# Designing a minibinder against a GrpB family protein

The target is a GrpB family protein, and the sequence used here may be only one domain of it. The binder is a 71-residue minibinder built from three helices and a short C-terminal tail.

Target sequence: MSPKPVIIEEYNPEWPKKFLEIKTILEHTLGNDVLRIEHVGSTSIPGLAAKPVLDIDVVIDSMKSLPTVIAKLETLGYYHQGNLGVEGREAFGRKDDYVPYSDGLELKLAQHVYVCDQESRELHRHIVFRDALLHHPEWVVEYAILKKELSTVFRHDREGYMVGKSDFVNRVLELSGGQGSLLP

Starting binder sequence: MTLEEAFERIEKRIERIVKRLGMSDPERKVLYELYESELEKKRKNGQTDPDEFADDVFDAFDEFIDAFSPF

A model of the two together, with the target as the first chain:
């Protein structure tokens, strides 16, 4: 079978609303173990075409709290995937499409959940990138055009799509006082 | 395809991902762990269709790549 295609959708104003629903569930369960929950990545940027996946940073005070946070997220149907080789963020997968579980059994939008502490380099880079694009509509237009072109050229080549984005991401980070990506 | 051909295609794709994305040794290890996890699932279920197995492994790799860089 051919690899799954890279699919880019036009910006959907429901994405921030879906994020807020998930945030509310996460905050309720995590209680005092979370400092804040950030919507990051392309779906957090109005007007930006993106894969329909929410990127979510759960910010905790210290990685000493990580075992407690893992246990609480497990009650919602998440599972800990480790840092996936990237220091300073811990990834969580979902057992099914209803995660995070709530009173009603509702399908939830696809999501990548990361737990980061306040000192996380990756958290900083996620926030700097988002905020830079929020303040530069011309960069949003540029990035949307790039992603649509890459999704056509690399429709069945997810690695090529990812590599194609890296120069833009690194340039935004460098111009906005962040470090360039350690990733391509 | 045969099961041997599926293994060869999966391992070739791991090498391609690592090279193209410039992955570190810990990141490479994640790819092998995903591969081993899918293999163990198929062995336990007694379902060893090579095409389906390769598709499941590639889906896991695609999800990892998407989660790898949330930009």
């Amino acid at each position: 079978m051919s690899p799954k295609p890279v699919i880019i959708e036009e910006y959907n104003p429901e994405w921030p609303k879906k994020f807020l629903e998930i945030k509310t569930i996460l905050e309720h369960t995590l209680g005092n173990d979370v400092l804040r929950i950030e919507h990051v990545g392309s779906t957090s940027i109005p007007g930006l075409a993106a894969k329909p996946v929410l990127d979510i940073d759960v910010v905790i005070d210290s990685m000493k709290s990580l075992p407690t946070v893992i246990a609480k997220l497990e009650t919602l149907g998440y599972y800990h995937q480790g840092n996936l080789g990237v220091e300073g963020r811990e990834a969580f997968g979902r057992k099914d499409d209803y995660v995070p579980y709530s009173d009603g059994l509702e399908l939830k939008l696809a999501q990548h959940v990361y737990v980061c502490d306040q000192e996380s380099r990756e958290l900083h880079r996620h926030i700097v990138f988002r905020d830079a694009l929020l303040h530069h509509p011309e960069w949003v237009v540029e990035y949307a055009i790039l992603k649509k072109e890459l999704s056509t050229v690399f429709r069945h080549d997810r690695e090529g799509y990812m590599v194609g984005k890296s120069d833009f991401v690194n340039r935004v980070l460098e111009l906005s006082g962040g470090q360039g990506s350690l990733l391509p | 395809m045969t099961l041997e051909e599926a293994f060869e295609r999966i391992e070739k794709r791991i090498e391609r991902i690592v090279k193209r994305l410039g992955m570190s040794d810990p990141e490479r290890k994640v790819l092998y762990e995903l591969y081993e996890s899918e293999l163990e699932k198929k062995r336990k279920n007694g379902q060893t269709d090579p095409d389906e197995f390769a598709d499941d492994v590639f889906d896991a790799f695609d999800e990892f790549i998407d989660a790898f860089s949330p930009f």

The binding site mixes several kinds of surface. Target Asp157 and Glu159 form an acidic patch with the basic Arg158 between them, and target Met162 lies close by. Target Lys4 and Lys51 add positive charge. Target Leu84 and Val86 offer a greasy loop, while target Gln81, Phe92, His112 and Tyr114 lie on strands. Target Phe129, Val169 and Leu173 line a largely hydrophobic pocket, with target Arg125 and His126 beside it.

In the starting model, binder helix 1 sets arginines against the acidic patch, helix 3 runs across the centre, and the tail places binder Phe71 in the pocket. Structures and binding changes alike are computed, the latter by a model that judges predicted interfaces; nothing here is measured.

## Helix 1 and the acidic patch

The first variant, p.Ile10Val, is predicted to be harmless, and the running best stays as it is. Binder Ile10 sits on helix 1 without touching the target, and Val10 doesn't touch it either. Swapping one aliphatic side chain for a slightly smaller one, away from the interface, plausibly leaves little to gain or lose.

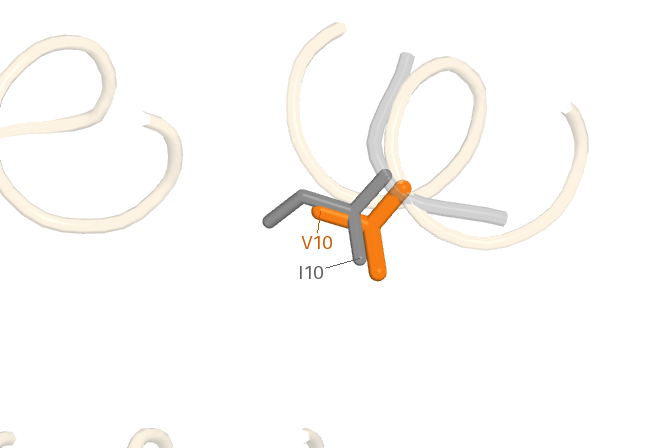
Close-up of p.Ile10Val, with the old side chain in gray, the new one in orange and target residues in blue where present; none is close enough to be drawn here. Here and below, any dashes link polar atoms that lie close in one sampled model; only those that persist from model to model count as bonds in the text.

The next variant, p.Ile17Leu, is disfavored by the calculation and is not kept. Binder residue 17 lies further along helix 1, against target Glu159, and both side chains make that contact. Nearby, binder Arg20 gains a salt bridge with Glu159 while binder Ile65 loses its contact there. These shifts don't explain the poorer result.

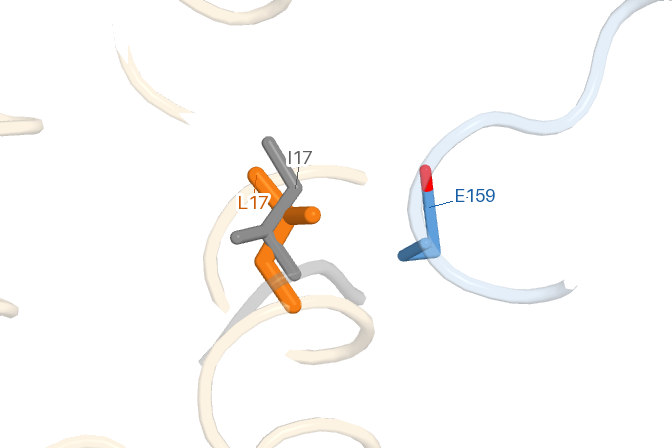
Close-up of p.Ile17Leu beside target Glu159.

## Helix 3 against the strands

The variant p.Glu63Ser/p.Ala67Met is predicted to bind about as well as the running best, which is retained. On helix 3, binder Glu63 hydrogen-bonds to target His112, and Ser63 loses that bond. Met67 keeps Ala67's contact with His112 and its backbone hydrogen bond to target Tyr114, and adds side-chain contact with Tyr114. The added hydrophobic contact may offset the lost polar one, though the pair can't show this.

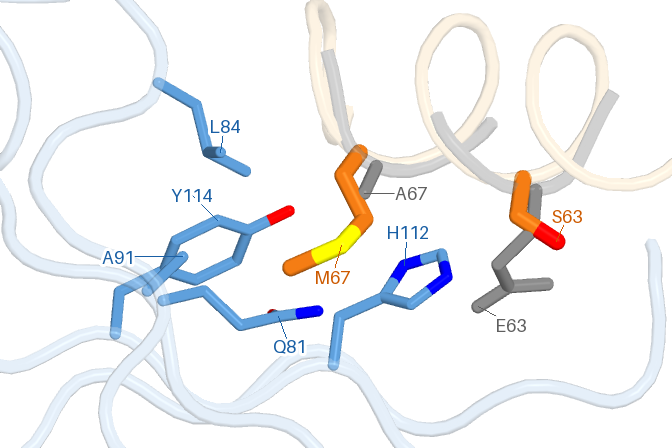
Close-up of p.Glu63Ser/p.Ala67Met near target Gln81, Leu84, Ala91, His112 and Tyr114.

## The helix 1 turn and the tail

With p.Leu21His/p.Gly22Asp, binding is predicted to be severely impaired, so the variant is dropped. Binder Leu21, at the end of helix 1, rests on target Pro184; His21 has only slight contact with target Glu159 and Met162. Binder Gly22, in the turn that follows, touches nothing before or after the change. The contacts don't account for so large a loss, and the pair leaves open which change causes it.

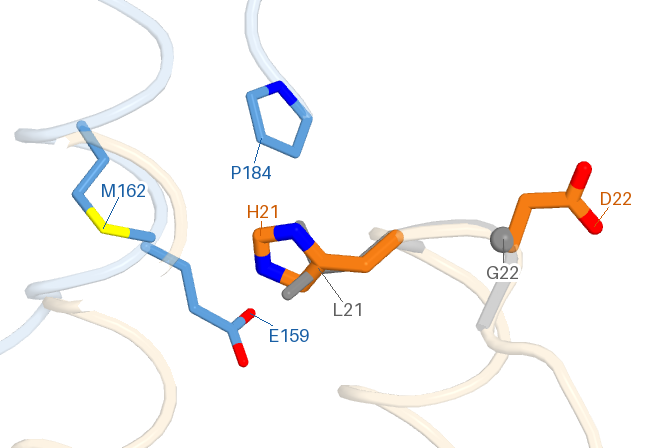
Close-up of p.Leu21His/p.Gly22Asp, the old binder laid onto the new pose, with target Glu159, Met162 and Pro184.

The variant p.Arg20Gln/p.Pro70Lys is expected to reduce affinity, and the running best again stands. Binder Arg20, on helix 1, forms a salt bridge with target Asp157 and lies against target Glu159; the neutral Gln20 keeps only weak contacts there. In the tail, Lys70 retains Pro70's contacts with target Asp55, Tyr114 and His126. It also adds salt bridges to target Asp55 and Asp57, and side-chain hydrogen bonds to the backbone of target Ile56 and His112. Losing positive charge beside the acidic patch may outweigh these gains, but the two changes are not separated.

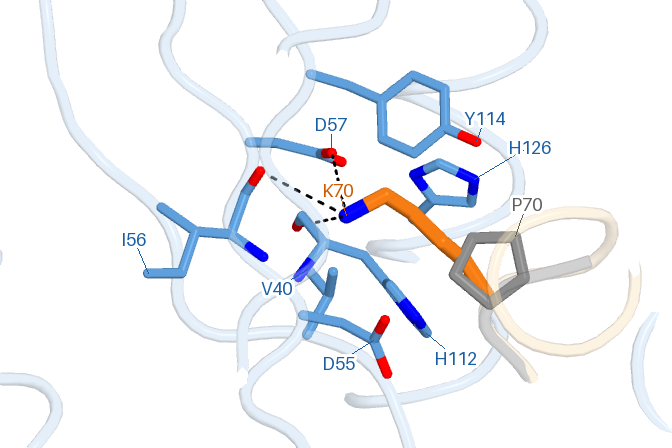
Close-up of p.Pro70Lys among target Val40, Asp55, Ile56, Asp57, His112, Tyr114 and His126.

## The end of helix 3

The variant p.Phe68Arg is predicted to improve binding and becomes the new running best. Binder Phe68, near the end of helix 3, touches target Val86, and its backbone hydrogen-bonds to target Arg89. Arg68 keeps the backbone bond but gives up the Val86 contact, so the listed contacts don't explain the gain. One possible reason is that a charged side chain tolerates water better than an aromatic ring at the edge of the interface.

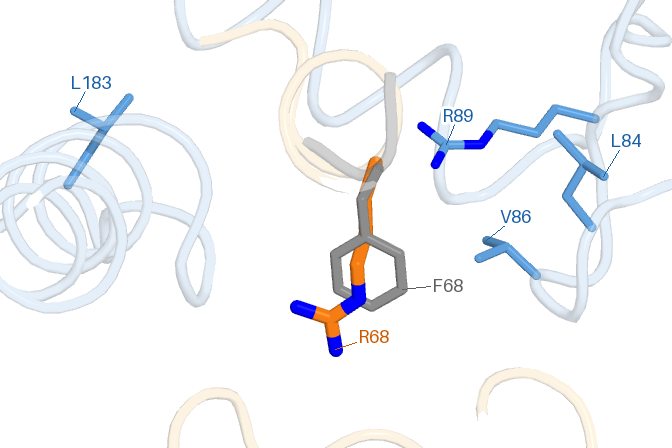
Close-up of p.Phe68Arg near target Leu84, Val86, Arg89 and Leu183.

Built on Arg68, p.Leu21Gly is neither favored nor disfavored by the calculation, and it is not carried forward. Binder Leu21 now lies against target Glu159, whereas Gly21 has only faint contact with target Met162 and Val163. Binder Met23 gains contact with Met162, while binder Asp62 loses its salt bridge with target Arg158. The leucine side chain therefore seems to contribute little here, which makes its loss an unlikely full explanation for the earlier His21/Asp22 result.

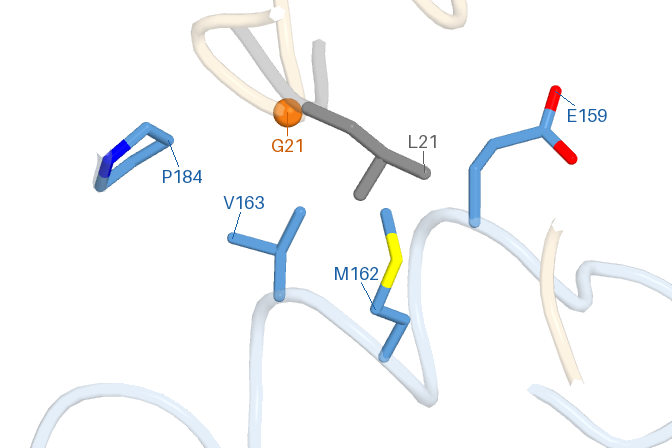
Close-up of p.Leu21Gly with target Glu159, Met162, Val163 and Pro184.

The variant p.Ile17Met/p.Asp62Glu is predicted to be harmless, leaving the running best in place. Met17 keeps the contact with target Glu159. On helix 3, Glu62 still touches target Arg158 but no longer forms the salt bridge that Asp62 makes, while binder Arg20 gains one with Glu159. Retaining the negative charge near Arg158 may help keep the result level.

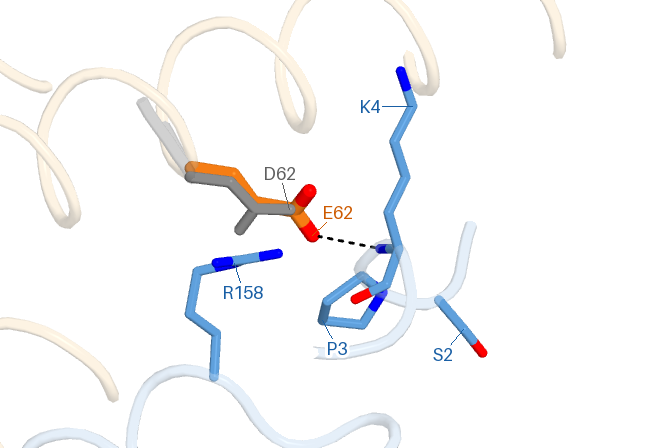
Close-up of p.Asp62Glu near target Ser2, Pro3, Lys4 and Arg158.

The variant p.Leu34Ile/p.Ala67Lys is favored by the calculation and replaces the running best. Binder residue 34, on helix 2, has no target contact in either form. Lys67 keeps Ala67's contact with target His112 and its backbone bond to target Tyr114. Its side chain also touches Tyr114 and hydrogen-bonds to target Gln81 and to the backbone of target Phe92. These new polar bonds are a likely source of the gain, although Leu34Ile is not tested apart.

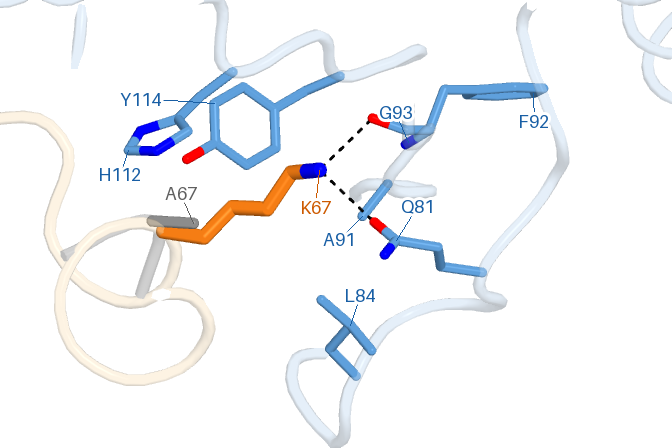
Close-up of p.Ala67Lys among target Gln81, Leu84, Ala91, Phe92, Gly93, His112 and Tyr114.

## The length of helix 3

The variant p.Pro50Asp is predicted to make no real difference, and the running best is unchanged. Binder residue 50, at the start of helix 3, touches no target residue as proline or as aspartate. With no partner in reach, the added charge has little obvious way to act on the interface.

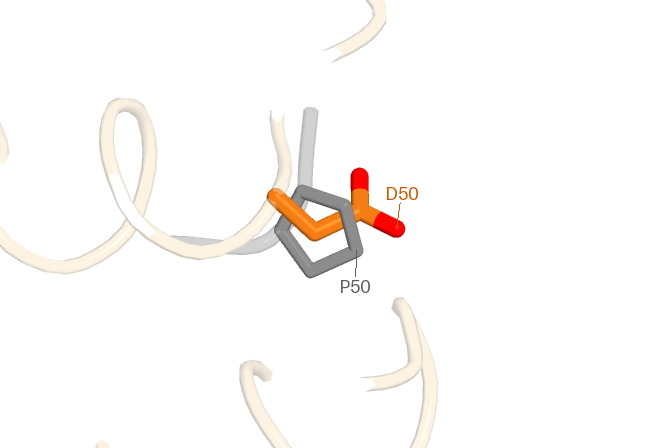
Close-up of p.Pro50Asp, where no target residue is close enough to be drawn.

The variant p.Ile65Val/p.Arg68Phe is predicted to bind worse and is set aside. Val65 keeps Ile65's contacts with target Arg158, Glu159 and Met162. Phe68 regains contact with target Val86, adds target Leu183 and keeps the backbone bond to target Arg89, yet binder Glu63 loses its hydrogen bond to target His112. The result agrees with the earlier gain from Phe68Arg: greasy contact at position 68 doesn't appear to repay the loss of a charged side chain.

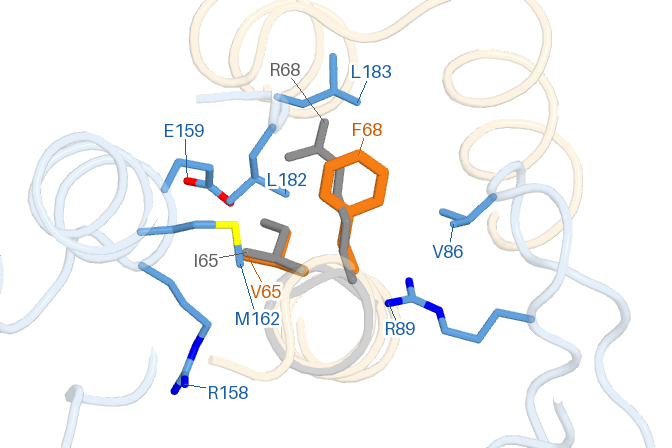
Close-up of p.Ile65Val/p.Arg68Phe near target Val86, Arg89, Arg158, Glu159, Met162, Leu182 and Leu183.

The variant p.Ala60Asp is expected to leave affinity about level, so the running best holds. Binder residue 60 lies on helix 3 away from the target, and neither side chain reaches it. Binder Arg16 gains a salt bridge with target Glu159, while binder Asp66 loses contact with target Met162. These small shifts bring no predicted benefit.

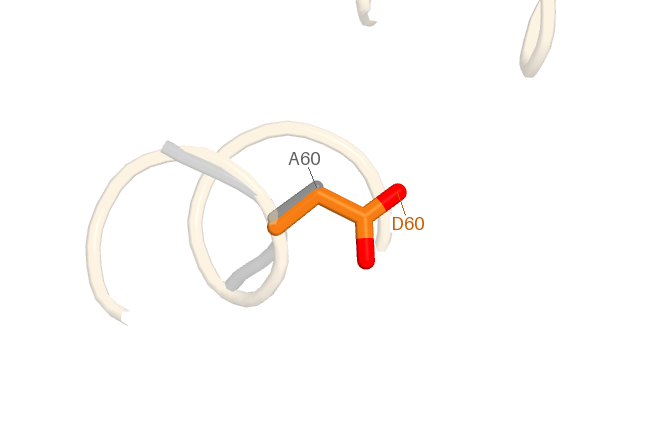
Close-up of p.Ala60Asp, where no target residue is close enough to be drawn.

The variant p.Ile17Met/p.Ile65Val is also predicted to be harmless and is not adopted. Met17 still meets target Glu159; Val65 keeps target Arg158 and Met162 but loses Glu159. All the side chains involved are hydrophobic, which may be why the exchange is tolerated.

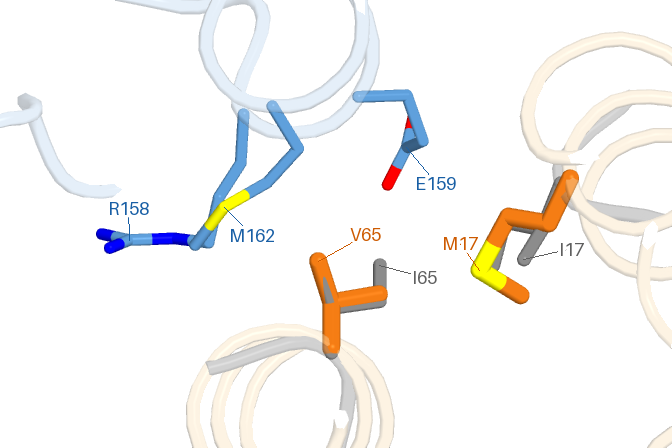
Close-up of p.Ile17Met/p.Ile65Val with target Arg158, Glu159 and Met162.

## The charged rim

The variant p.Arg20Lys is predicted to bind on a par with the running best, which remains. Lys20 keeps contact with target Glu159 but loses Arg20's salt bridge with target Asp157, while binder Arg16 gains one with Glu159. Keeping a positive charge beside the acidic patch probably softens the exchange.

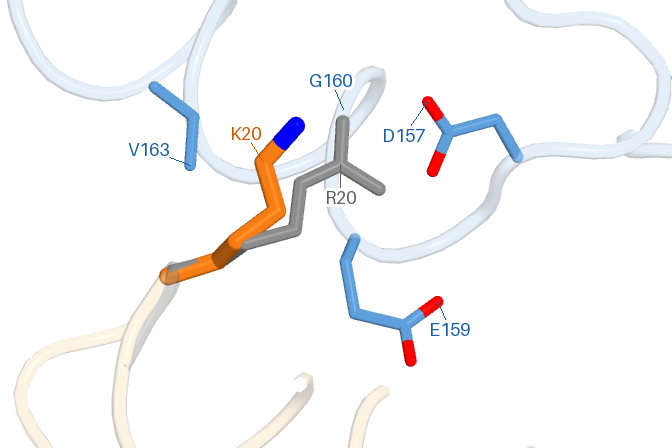
Close-up of p.Arg20Lys near target Asp157, Glu159, Gly160 and Val163.

The variant p.Asp62Glu, now tested alone, is neither helpful nor harmful by prediction and is not taken up. Glu62 keeps both the contact and the salt bridge with target Arg158. Binder Asp59 loses its contact with target Lys4, and binder Ile65 loses Arg158. The preserved negative charge is the simplest reason for the level result.

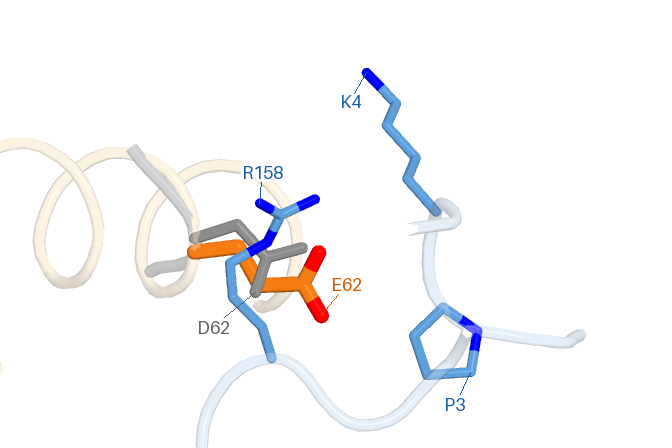
Close-up of p.Asp62Glu near target Pro3, Lys4 and Arg158.

## The best design and what the site asks for

The overall best is the design carrying p.Leu34Ile, p.Ala67Lys and p.Phe68Arg, predicted to bind better than the starting binder.

Final binder sequence: MTLEEAFERIEKRIERIVKRLGMSDPERKVLYEIYESELEKKRKNGQTDPDEFADDVFDAFDEFIDKRSPF

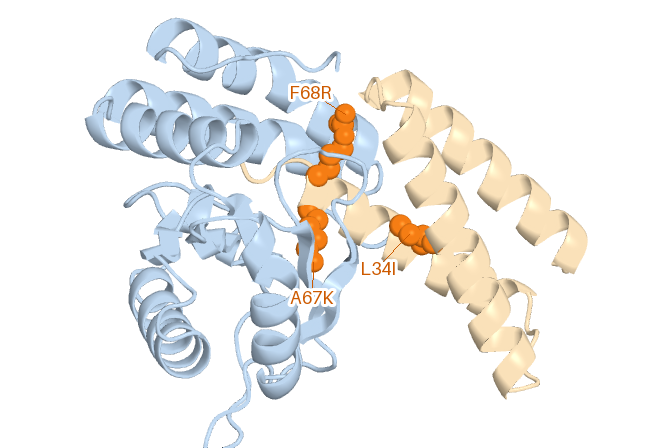
The whole final complex, with the target in pale blue, the binder in pale orange and the side chains that differ from the start as orange spheres.

The predictions favor a binder that matches this target's charges and reaches its strands with polar groups. Near target Asp157 and Glu159, binder position 20 suits a positive side chain: lysine is tolerated, while glutamine appears only in a disfavored pair. Opposite target Arg158, position 62 accepts either acid.

Position 67 is the most promising place for a long side chain that can hydrogen-bond to target Gln81 and Phe92. Lysine there comes with a predicted gain, shared with Leu34Ile, whereas methionine, paired with Glu63Ser, brings none. At position 68, arginine is favored over phenylalanine, even though the contacts don't show why.

Hydrophobic side chains suit positions 17 and 65, but they are not all interchangeable: leucine at 17 is disfavored, while methionine is tolerated in pairs. Position 21 can lose its side chain, yet histidine there together with aspartate at 22 is best avoided. In the tail, binder Phe71 fills the pocket around target Phe129, Val169 and Leu173 and is never varied, so keeping it is a cautious choice rather than a tested lesson. The changes tried at positions 10, 50 and 60, away from the target, offer little predicted return.